# Designing a minibinder against an archaeal isochorismatase-like protein

The target is an isochorismatase-like domain-containing protein from a Candidatus Aenigmatarchaeota archaeon, and the sequence used may be just one domain of it.

Target sequence: MKALIVVDYVNQWLDKKSDYYLGNISKEIKNLNELIGYCRDRDIPVIFTTHIELKSEKDFVKGTNNVEIISKVDYKKGKDTLIKKNKISPFYKTQLEKKLDKLEAKELIIVGILTNLCVRSLISDAYDKDYKITVIKDCCVAFSDELQEFTFKDIKDTRPEIKVYDTVEFIEK

The binding site is built mostly from helices and loops, with a mix of hydrophobic, polar and charged side chains. The binder has 78 residues and meets the site mainly through its third and fourth helices.

Starting binder: MLTEEERRRLRDSEEGRRFLYELAERLAEEEYSMESSYRLYRVFEAALEAGTPLSKEEIFALLLAFQDRKDRRYEARQ

Co-folded model of the target and the binder:
Amino acid sequence: MKALIVVDYVNQWLDKKSDYYLGNISKEIKNLNELIGYCRDRDIPVIFTTHIELKSEKDFVKGTNNVEIISKVDYKKGKDTLIKKNKISPFYKTQLEKKLDKLEAKELIIVGILTNLCVRSLISDAYDKDYKITVIKDCCVAFSDELQEFTFKDIKDTRPEIKVYDTVEFIEK
Amino acid sequence: MLTEEERRRLRDSEEGRRFLYELAERLAEEEYSMESSYRLYRVFEAALEAGTPLSKEEIFALLLAFQDRKDRRYEARQ
């Protein structure tokens, strides 16, 4: 069984007053919604994570709009699984592994924000847990294109069996 | 924001490399969080803007290595 995991597509990254502002990610959101549609058409479960910073009064503050999933993302509340986290790793002290076990998911499709941080931490943990991993790179966002590209080069160099696609490549393969 | 002295240190090849290593070690003592990771990214970005002789590849490799060290500390504390 396969599962799509969407890491931290939350409003914090779009808050123009925030140090974490990523600029215009409309293309990545469009790609993400195409990927989500593809997965739903094939009965592939969709899991979202959101992030809070427990000690911050400024960023990723629990209970604020900034920790909610971006409204333009095709998240179906009550149907899609939601994992709330407060550490970089989506597995650390969350229900993620238990949810994946219940789904009998052995293959993970991974996307999200930030490519080099929470996304990369999820990839590393999933790899060590023997999941089969596919990453859709044009649904991932880092603070710069250079860091994005370096991160995927690092993945390829250290874990070459991980499959990396653009959205169209993945859907049309 | 880096000070002018910190920017000067980053432009020197050997001193700049040592400074980034010292910073990575200090940040390794801090809680692994979105905030500490953002601060590390901002230091590396400032080093590039200041004209460090370190390559972008070296800077990004150090960033990722720091993140890996913090992840291993989480595992050890389980």
């Amino acid at each position: 069984m396969k599962a799509l995991i969407v890491v931290d597509y939350v409003n914090q990254w779009l808050d123009k007053k925030s140090d974490y502002y990523l600029g215009n990610i409309s293309k990545e959101i469009k790609n993400l919604n195409e990927l989500i549609g593809y997965c739903r058409d094939r009965d592939i479960p969709v899991i979202f994570t959101t992030h809070i910073e427990l000690k911050s009064e400024k960023d990723f503050v629990k209970g604020t709009n900034n920790v909610e999933i971006i409204s333009k993302v095709d998240y179906k509340k009550g149907k899609d699984t939601l994992i709330k986290k407060n550490k970089i790793s989506p597995f650390y002290k969350t229900q993620l592994e238990k949810k994946l076990d219940k789904l009998e998911a052995k293959e993970l499709i991974i996307v999200g924000i930030l490519t080099n941080l929470c996304v990369r931490s999820l990839i590393s943990d999933a790899y060590d847990k023997d999941y089969k991993i596919t990453v859709i790179k044009d649904c991932c966002v880092a603070f710069s294109d250079e860091l994005q590209e370096f991160t995927f080069k690092d993945i390829k160099d250290t874990r070459p069996e991980i499959k990396v696609y653009d959205t169209v490549e993945f859907i049309e393969k | 924001m880096l000070t002018e002295e910190e920017r000067r240190r980053l432009r020197d090849s050997e001193e700049g490399r040592r400074f980034l290593y010292e910073l990575a070690e200090r940040l390794a003592e801090e809680e692994y969080s979105m905030e500490s990771s953002y601060r590390l990214y901002r230091v590396f970005e400032a080093a590039l803007e200041a004209g460090t002789p370190l390559s972008k590849e070296e800077i990004f490799a150090l960033l990722l290595a720091f993140q890996d060290r913090k992840d291993r500390r989480y595992e050890a504390r389980q």

All structures and binding outcomes here are computed, and none has been checked by experiment. Each trial makes a mutation in the reference, the best binder so far, and is compared with it.

## Trial 1

Q: What does E31W do in the binder loop before helix 3?

A: Computed binding stays about level. The binder's Glu31 forms salt bridges with the target's Lys55 and Lys87, whereas tryptophan only grazes them. These charge pairs seem to contribute little, and the reference keeps glutamate.

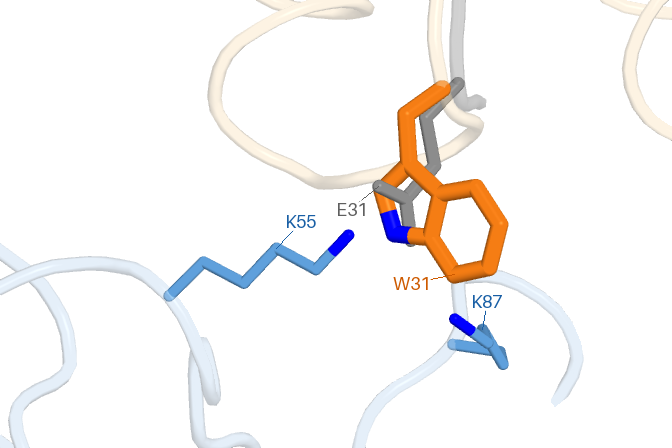
E31W near the target's Lys55 and Lys87, with the old side chain in gray, the new one in orange and target residues in blue. Each close-up shows one of several predicted models, with close polar atoms joined by dashes; the description keeps to bonds found in a majority of the models.

## Trial 2

Q: How does E31Y fare at the same position?

A: It brings no clear predicted gain or loss. Tyrosine rests against the target's Lys87 and hydrogen-bonds to it, which may be a fair exchange for the salt bridges. The mutation is not kept.

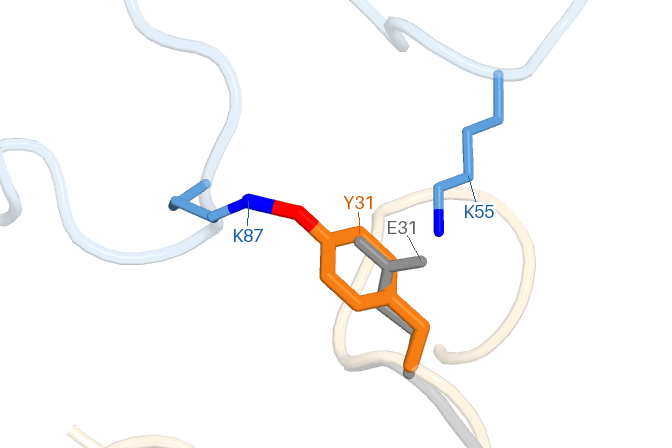
E31Y beside the target's Lys55 and Lys87.

## Trial 3

Q: What follows from L64V in the binder's helix 4?

A: The mutation is predicted to destabilize the complex. Leu64 lies against the target's Arg120, Phe150 and Asp154, but the shorter valine reaches only Phe150. The binder's Ala61 and Leu63 also lose touch with the target, and its Gln67 loses a hydrogen bond to the target's Asn116. Valine probably leaves this spot underfilled, so leucine stays.

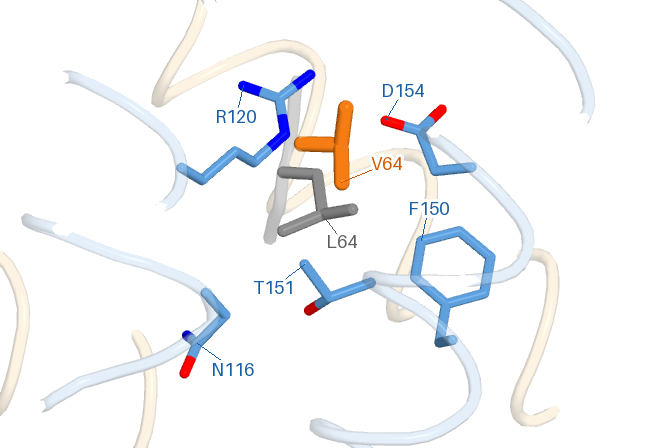
L64V among the target's Asn116, Arg120, Phe150, Thr151 and Asp154.

## Trial 4

Q: What happens when E31Q removes a charge from the binder's loop?

A: The variant is predicted to bind about as well as the reference. Glutamine has nearly the shape of glutamate but makes no salt bridges, and it only brushes the target's Lys87. With tryptophan and tyrosine also tolerated, the negative charge looks dispensable. The reference is unchanged.

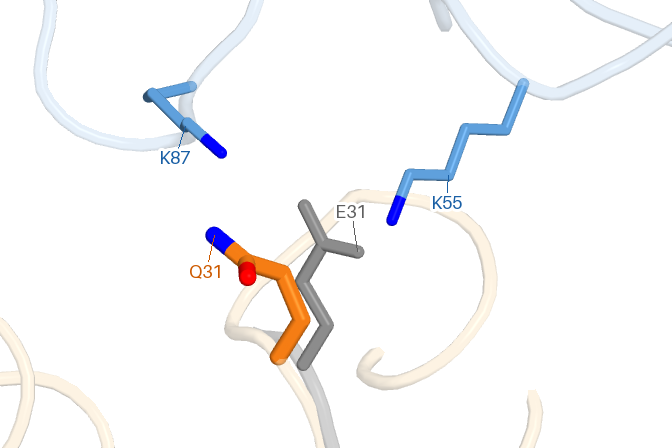
E31Q with the target's Lys55 and Lys87.

## Trial 5

Q: What is the effect of Y74H, toward the end of helix 4?

A: Computed binding goes up. The binder's Tyr74 leans on the target's Lys87 and Tyr92, while the smaller histidine retains only the Tyr92 contact in this model. A compact ring may sit more comfortably here, but the contacts do not explain the gain. Y74H becomes part of the reference.

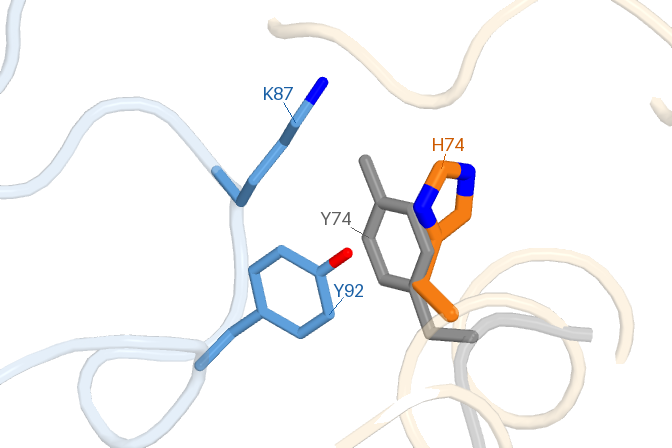
Y74H next to the target's Lys87 and Tyr92.

## Trial 6

Q: How does the complex respond to Q67M in helix 4?

A: The result is a predicted loss. The binder's Gln67 hydrogen-bonds to both the backbone and the side chain of the target's Asn116, and it touches Leu117. Methionine preserves the Leu117 contact but has no amide to offer Asn116. The missing hydrogen bonds are a plausible cause, and new contacts between the binder's Tyr32 and the target's Lys87 do not make up the difference. Glutamine remains.

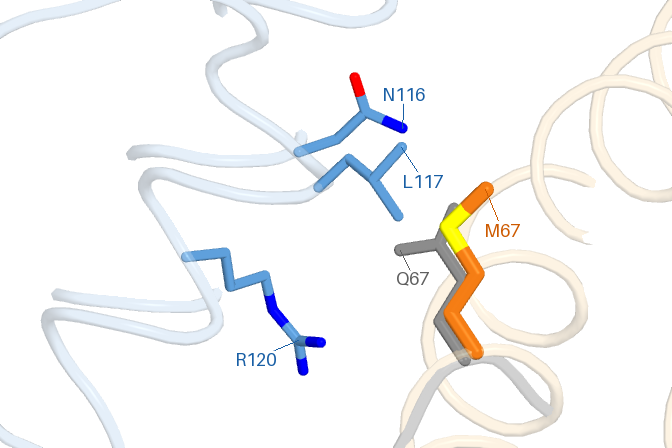
Q67M alongside the target's Asn116, Leu117 and Arg120.

## Trial 7

Q: What comes of Y38R in helix 3?

A: The arginine variant is predicted to bind worse. The binder's Tyr38 hydrogen-bonds to the backbone of the target's Asp19 and nestles against Asp19, Tyr20 and Phe143. Arginine keeps these contacts and adds a salt bridge to Asp19, as does the binder's Arg42, although the binder's His74 parts from the target's Tyr92.

The contacts alone do not account for the result. Perhaps a rigid ring suits these aromatic neighbors better than a flexible, charged chain. The reference retains tyrosine.

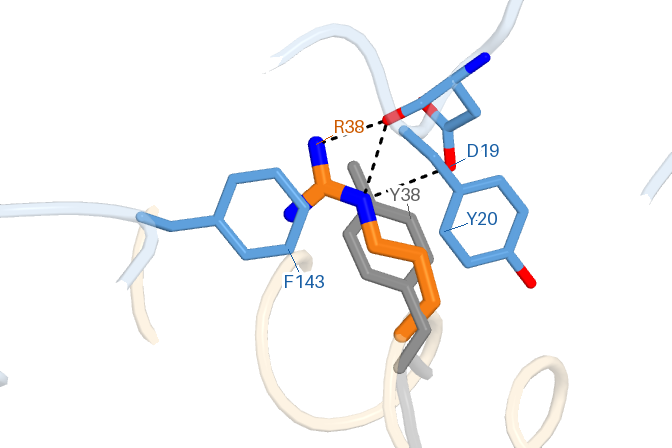
Y38R against the target's Asp19, Tyr20 and Phe143.

## Trial 8

Q: Where does L64F leave the design?

A: Predicted binding is essentially unchanged. Phenylalanine covers leucine's target partners, Arg120, Phe150 and Asp154, and extends to Asn116, Leu147 and Thr151. Meanwhile the binder's Ala61, Leu63 and Gln67 give up packing contacts. The ring appears to fit at some expense to its neighbors, and it is not adopted.

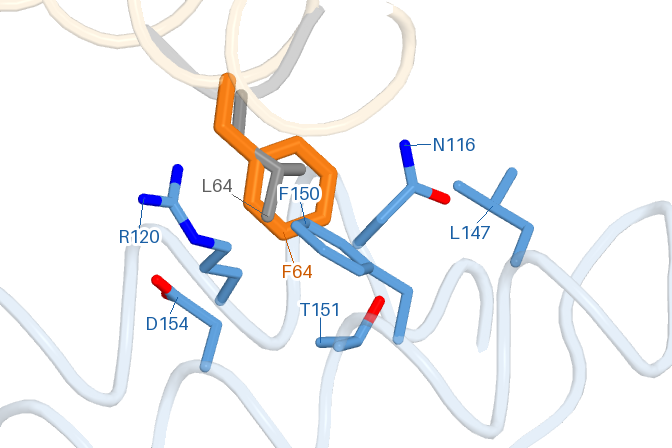
L64F surrounded by the target's Asn116, Arg120, Leu147, Phe150, Thr151 and Asp154.

## Trial 9

Q: What does a positive charge do there, with L64R?

A: Computed binding goes down sharply. Arginine still touches the target's Phe150 and forms salt bridges with Asp154 and Asp157, but leucine's contact with Arg120 is gone. The binder's Ala61 and Gln67 lose contacts too. The salt bridges probably cannot repay the cost of putting a charge where a hydrophobic side chain fits snugly. Leu64 stays.

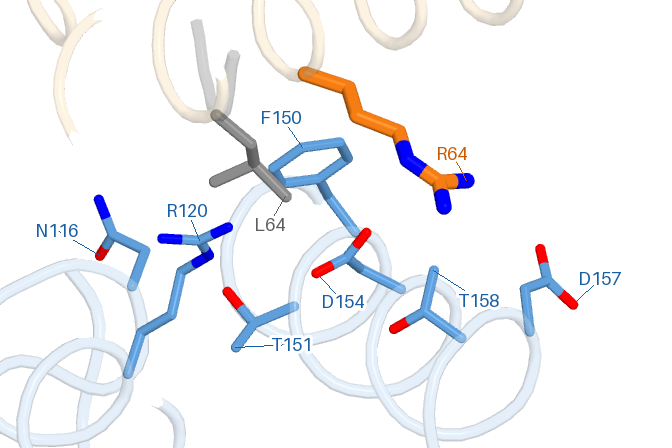
L64R with the target's Asn116, Arg120, Phe150, Thr151, Asp154, Asp157 and Thr158.

## Trial 10

Q: What changes when F60Y adds a hydroxyl group in helix 4?

A: The predicted stability of the complex hardly moves. Like the binder's Phe60, tyrosine lies across the target's Glu146, Leu147 and Phe150, and it adds a hydrogen bond to Glu146. That bond may simply replace one with water, leaving the shared ring to do the work. Phenylalanine is retained.

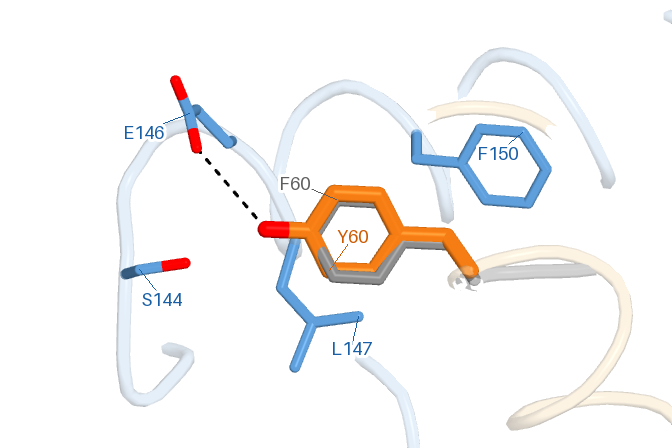
F60Y near the target's Ser144, Glu146, Leu147 and Phe150.

## Trial 11

Q: How does L63M, one turn farther along the helix, compare?

A: It is predicted to bind much like the reference. Leucine and methionine both meet the target's Leu147. The binder's Gln67 loses its hydrogen bonds to the target's Asn116, while the binder's Tyr32 gains bonds to the target's Lys87 and Ser89. These shifts may cancel, which suggests that the Asn116 bonds are not indispensable in every setting. The mutation is set aside.

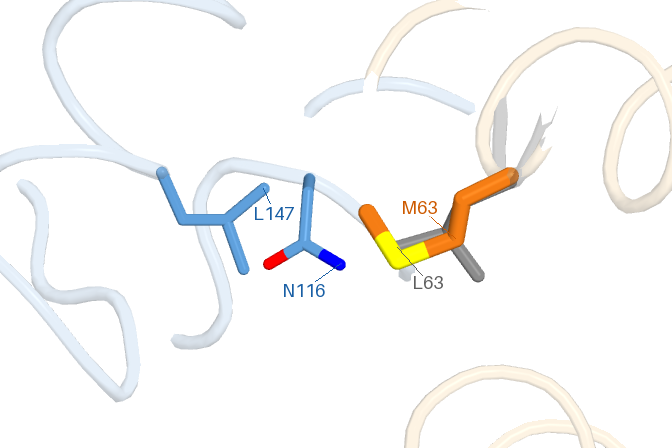
L63M beside the target's Asn116 and Leu147.

## Trial 12

Q: What does Y41M do to helix 3's side of the interface?

A: Computed binding holds roughly steady. The binder's Tyr41 sits against the target's Phe143 and Leu147, whereas methionine only skims Leu114, Asn116 and Leu117. This ring apparently matters less than its contacts suggest. The reference stays as it is.

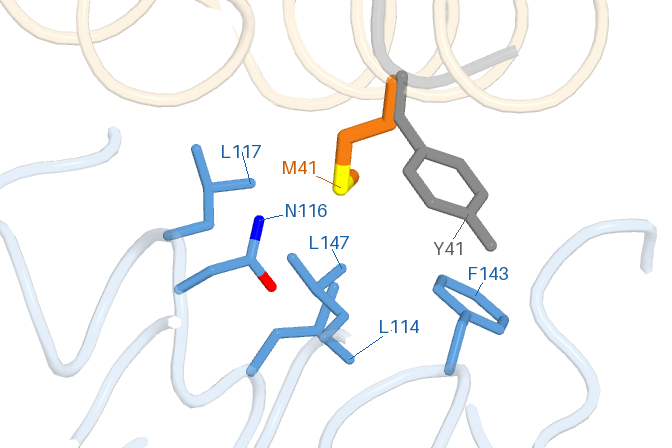
Y41M among the target's Leu114, Asn116, Leu117, Phe143 and Leu147.

## Trial 13

Q: How does L64K turn out?

A: It is predicted to destabilize the complex greatly. Lysine touches the target's Phe150 and forms a salt bridge with Asp154, but it also brings a positive charge close to Arg120. Contacts shift elsewhere, and the binder's Lys56 loses its salt bridge to the target's Glu146.

Taken together, the variants suggest that position 64 needs an uncharged side chain at least as large as leucine. Lysine is not kept.

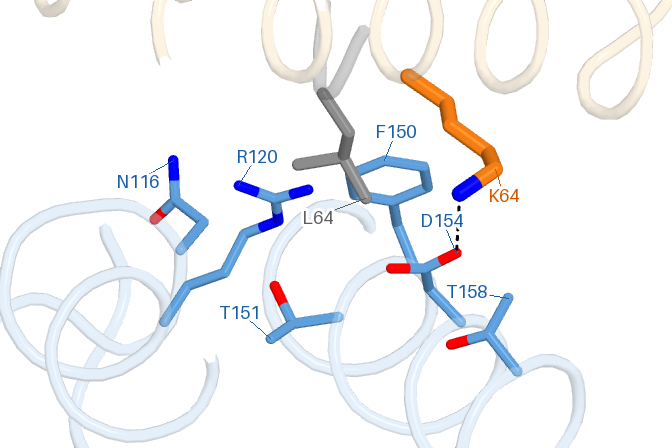
L64K with the target's Asn116, Arg120, Phe150, Thr151, Asp154 and Thr158.

## Trial 14

Q: What happens when E75R reverses a charge near the end of helix 4?

A: The reversal gives a predicted gain. The binder's Glu75 sits near the target's Asp125, negative against negative, and arginine forms a salt bridge with that residue instead. Turning repulsion into attraction is the likely reason, even though the binder's Met34 loses contact with the target's Ile88. E75R joins Y74H in the reference.

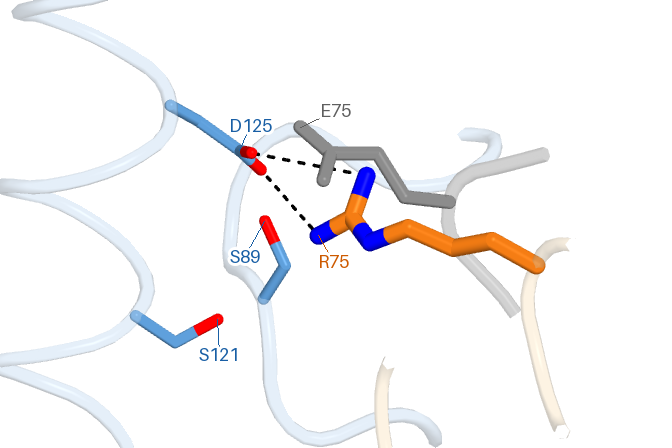
E75R near the target's Ser89, Ser121 and Asp125.

## Trial 15

Q: What is the outcome of Q78N at the binder's C-terminus?

A: It makes little difference to computed binding. The binder's Gln78 rests on the target's Tyr92, and the shorter asparagine comes only lightly against Tyr92 and Lys93. A chain end is often mobile, so this contact may count for little. Glutamine stays.

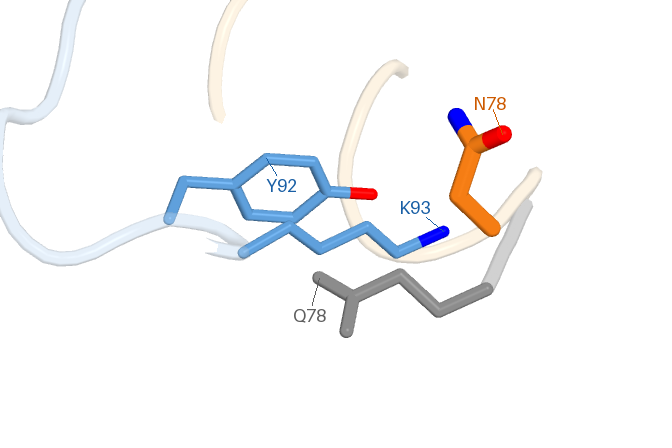
Q78N beside the target's Tyr92 and Lys93.

## The resulting design

The best design carries Y74H/E75R. It is predicted to bind far better than the starting binder, and its interface is modelled with confidence.

Final binder: MLTEEERRRLRDSEEGRRFLYELAERLAEEEYSMESSYRLYRVFEAALEAGTPLSKEEIFALLLAFQDRKDRRHRARQ

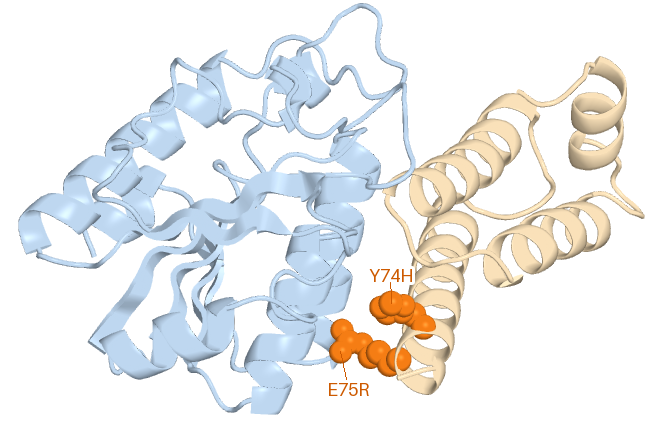
The whole final complex, with the target in pale blue, the binder in pale orange and the Y74H/E75R side chains as orange spheres.

## What the target wants from a binder

The predictions favor a hydrophobic face on helix 4 against the target's Leu147 and Phe150. On the binder, that means leucine or phenylalanine at 64, an aromatic ring at 60, and leucine or methionine at 63. They also favor glutamine at 67 facing the target's Asn116, and tyrosine at 38 beside its Tyr20 and Phe143. The binder's Met34 and Asp68 make contacts throughout the start and final models, but their importance is untested.

Near the end of helix 4, the models prefer histidine to tyrosine at 74, by the target's Tyr92, and arginine to glutamate at 75, opposite its Asp125. Binder positions 31, 41 and 78 tolerate the replacements tried.

The predictions argue against a short or positively charged side chain at 64, methionine at 67 and arginine at 38. A new salt bridge appears to help where it relieves a repulsion, but not where it displaces a well-seated hydrophobic or aromatic side chain.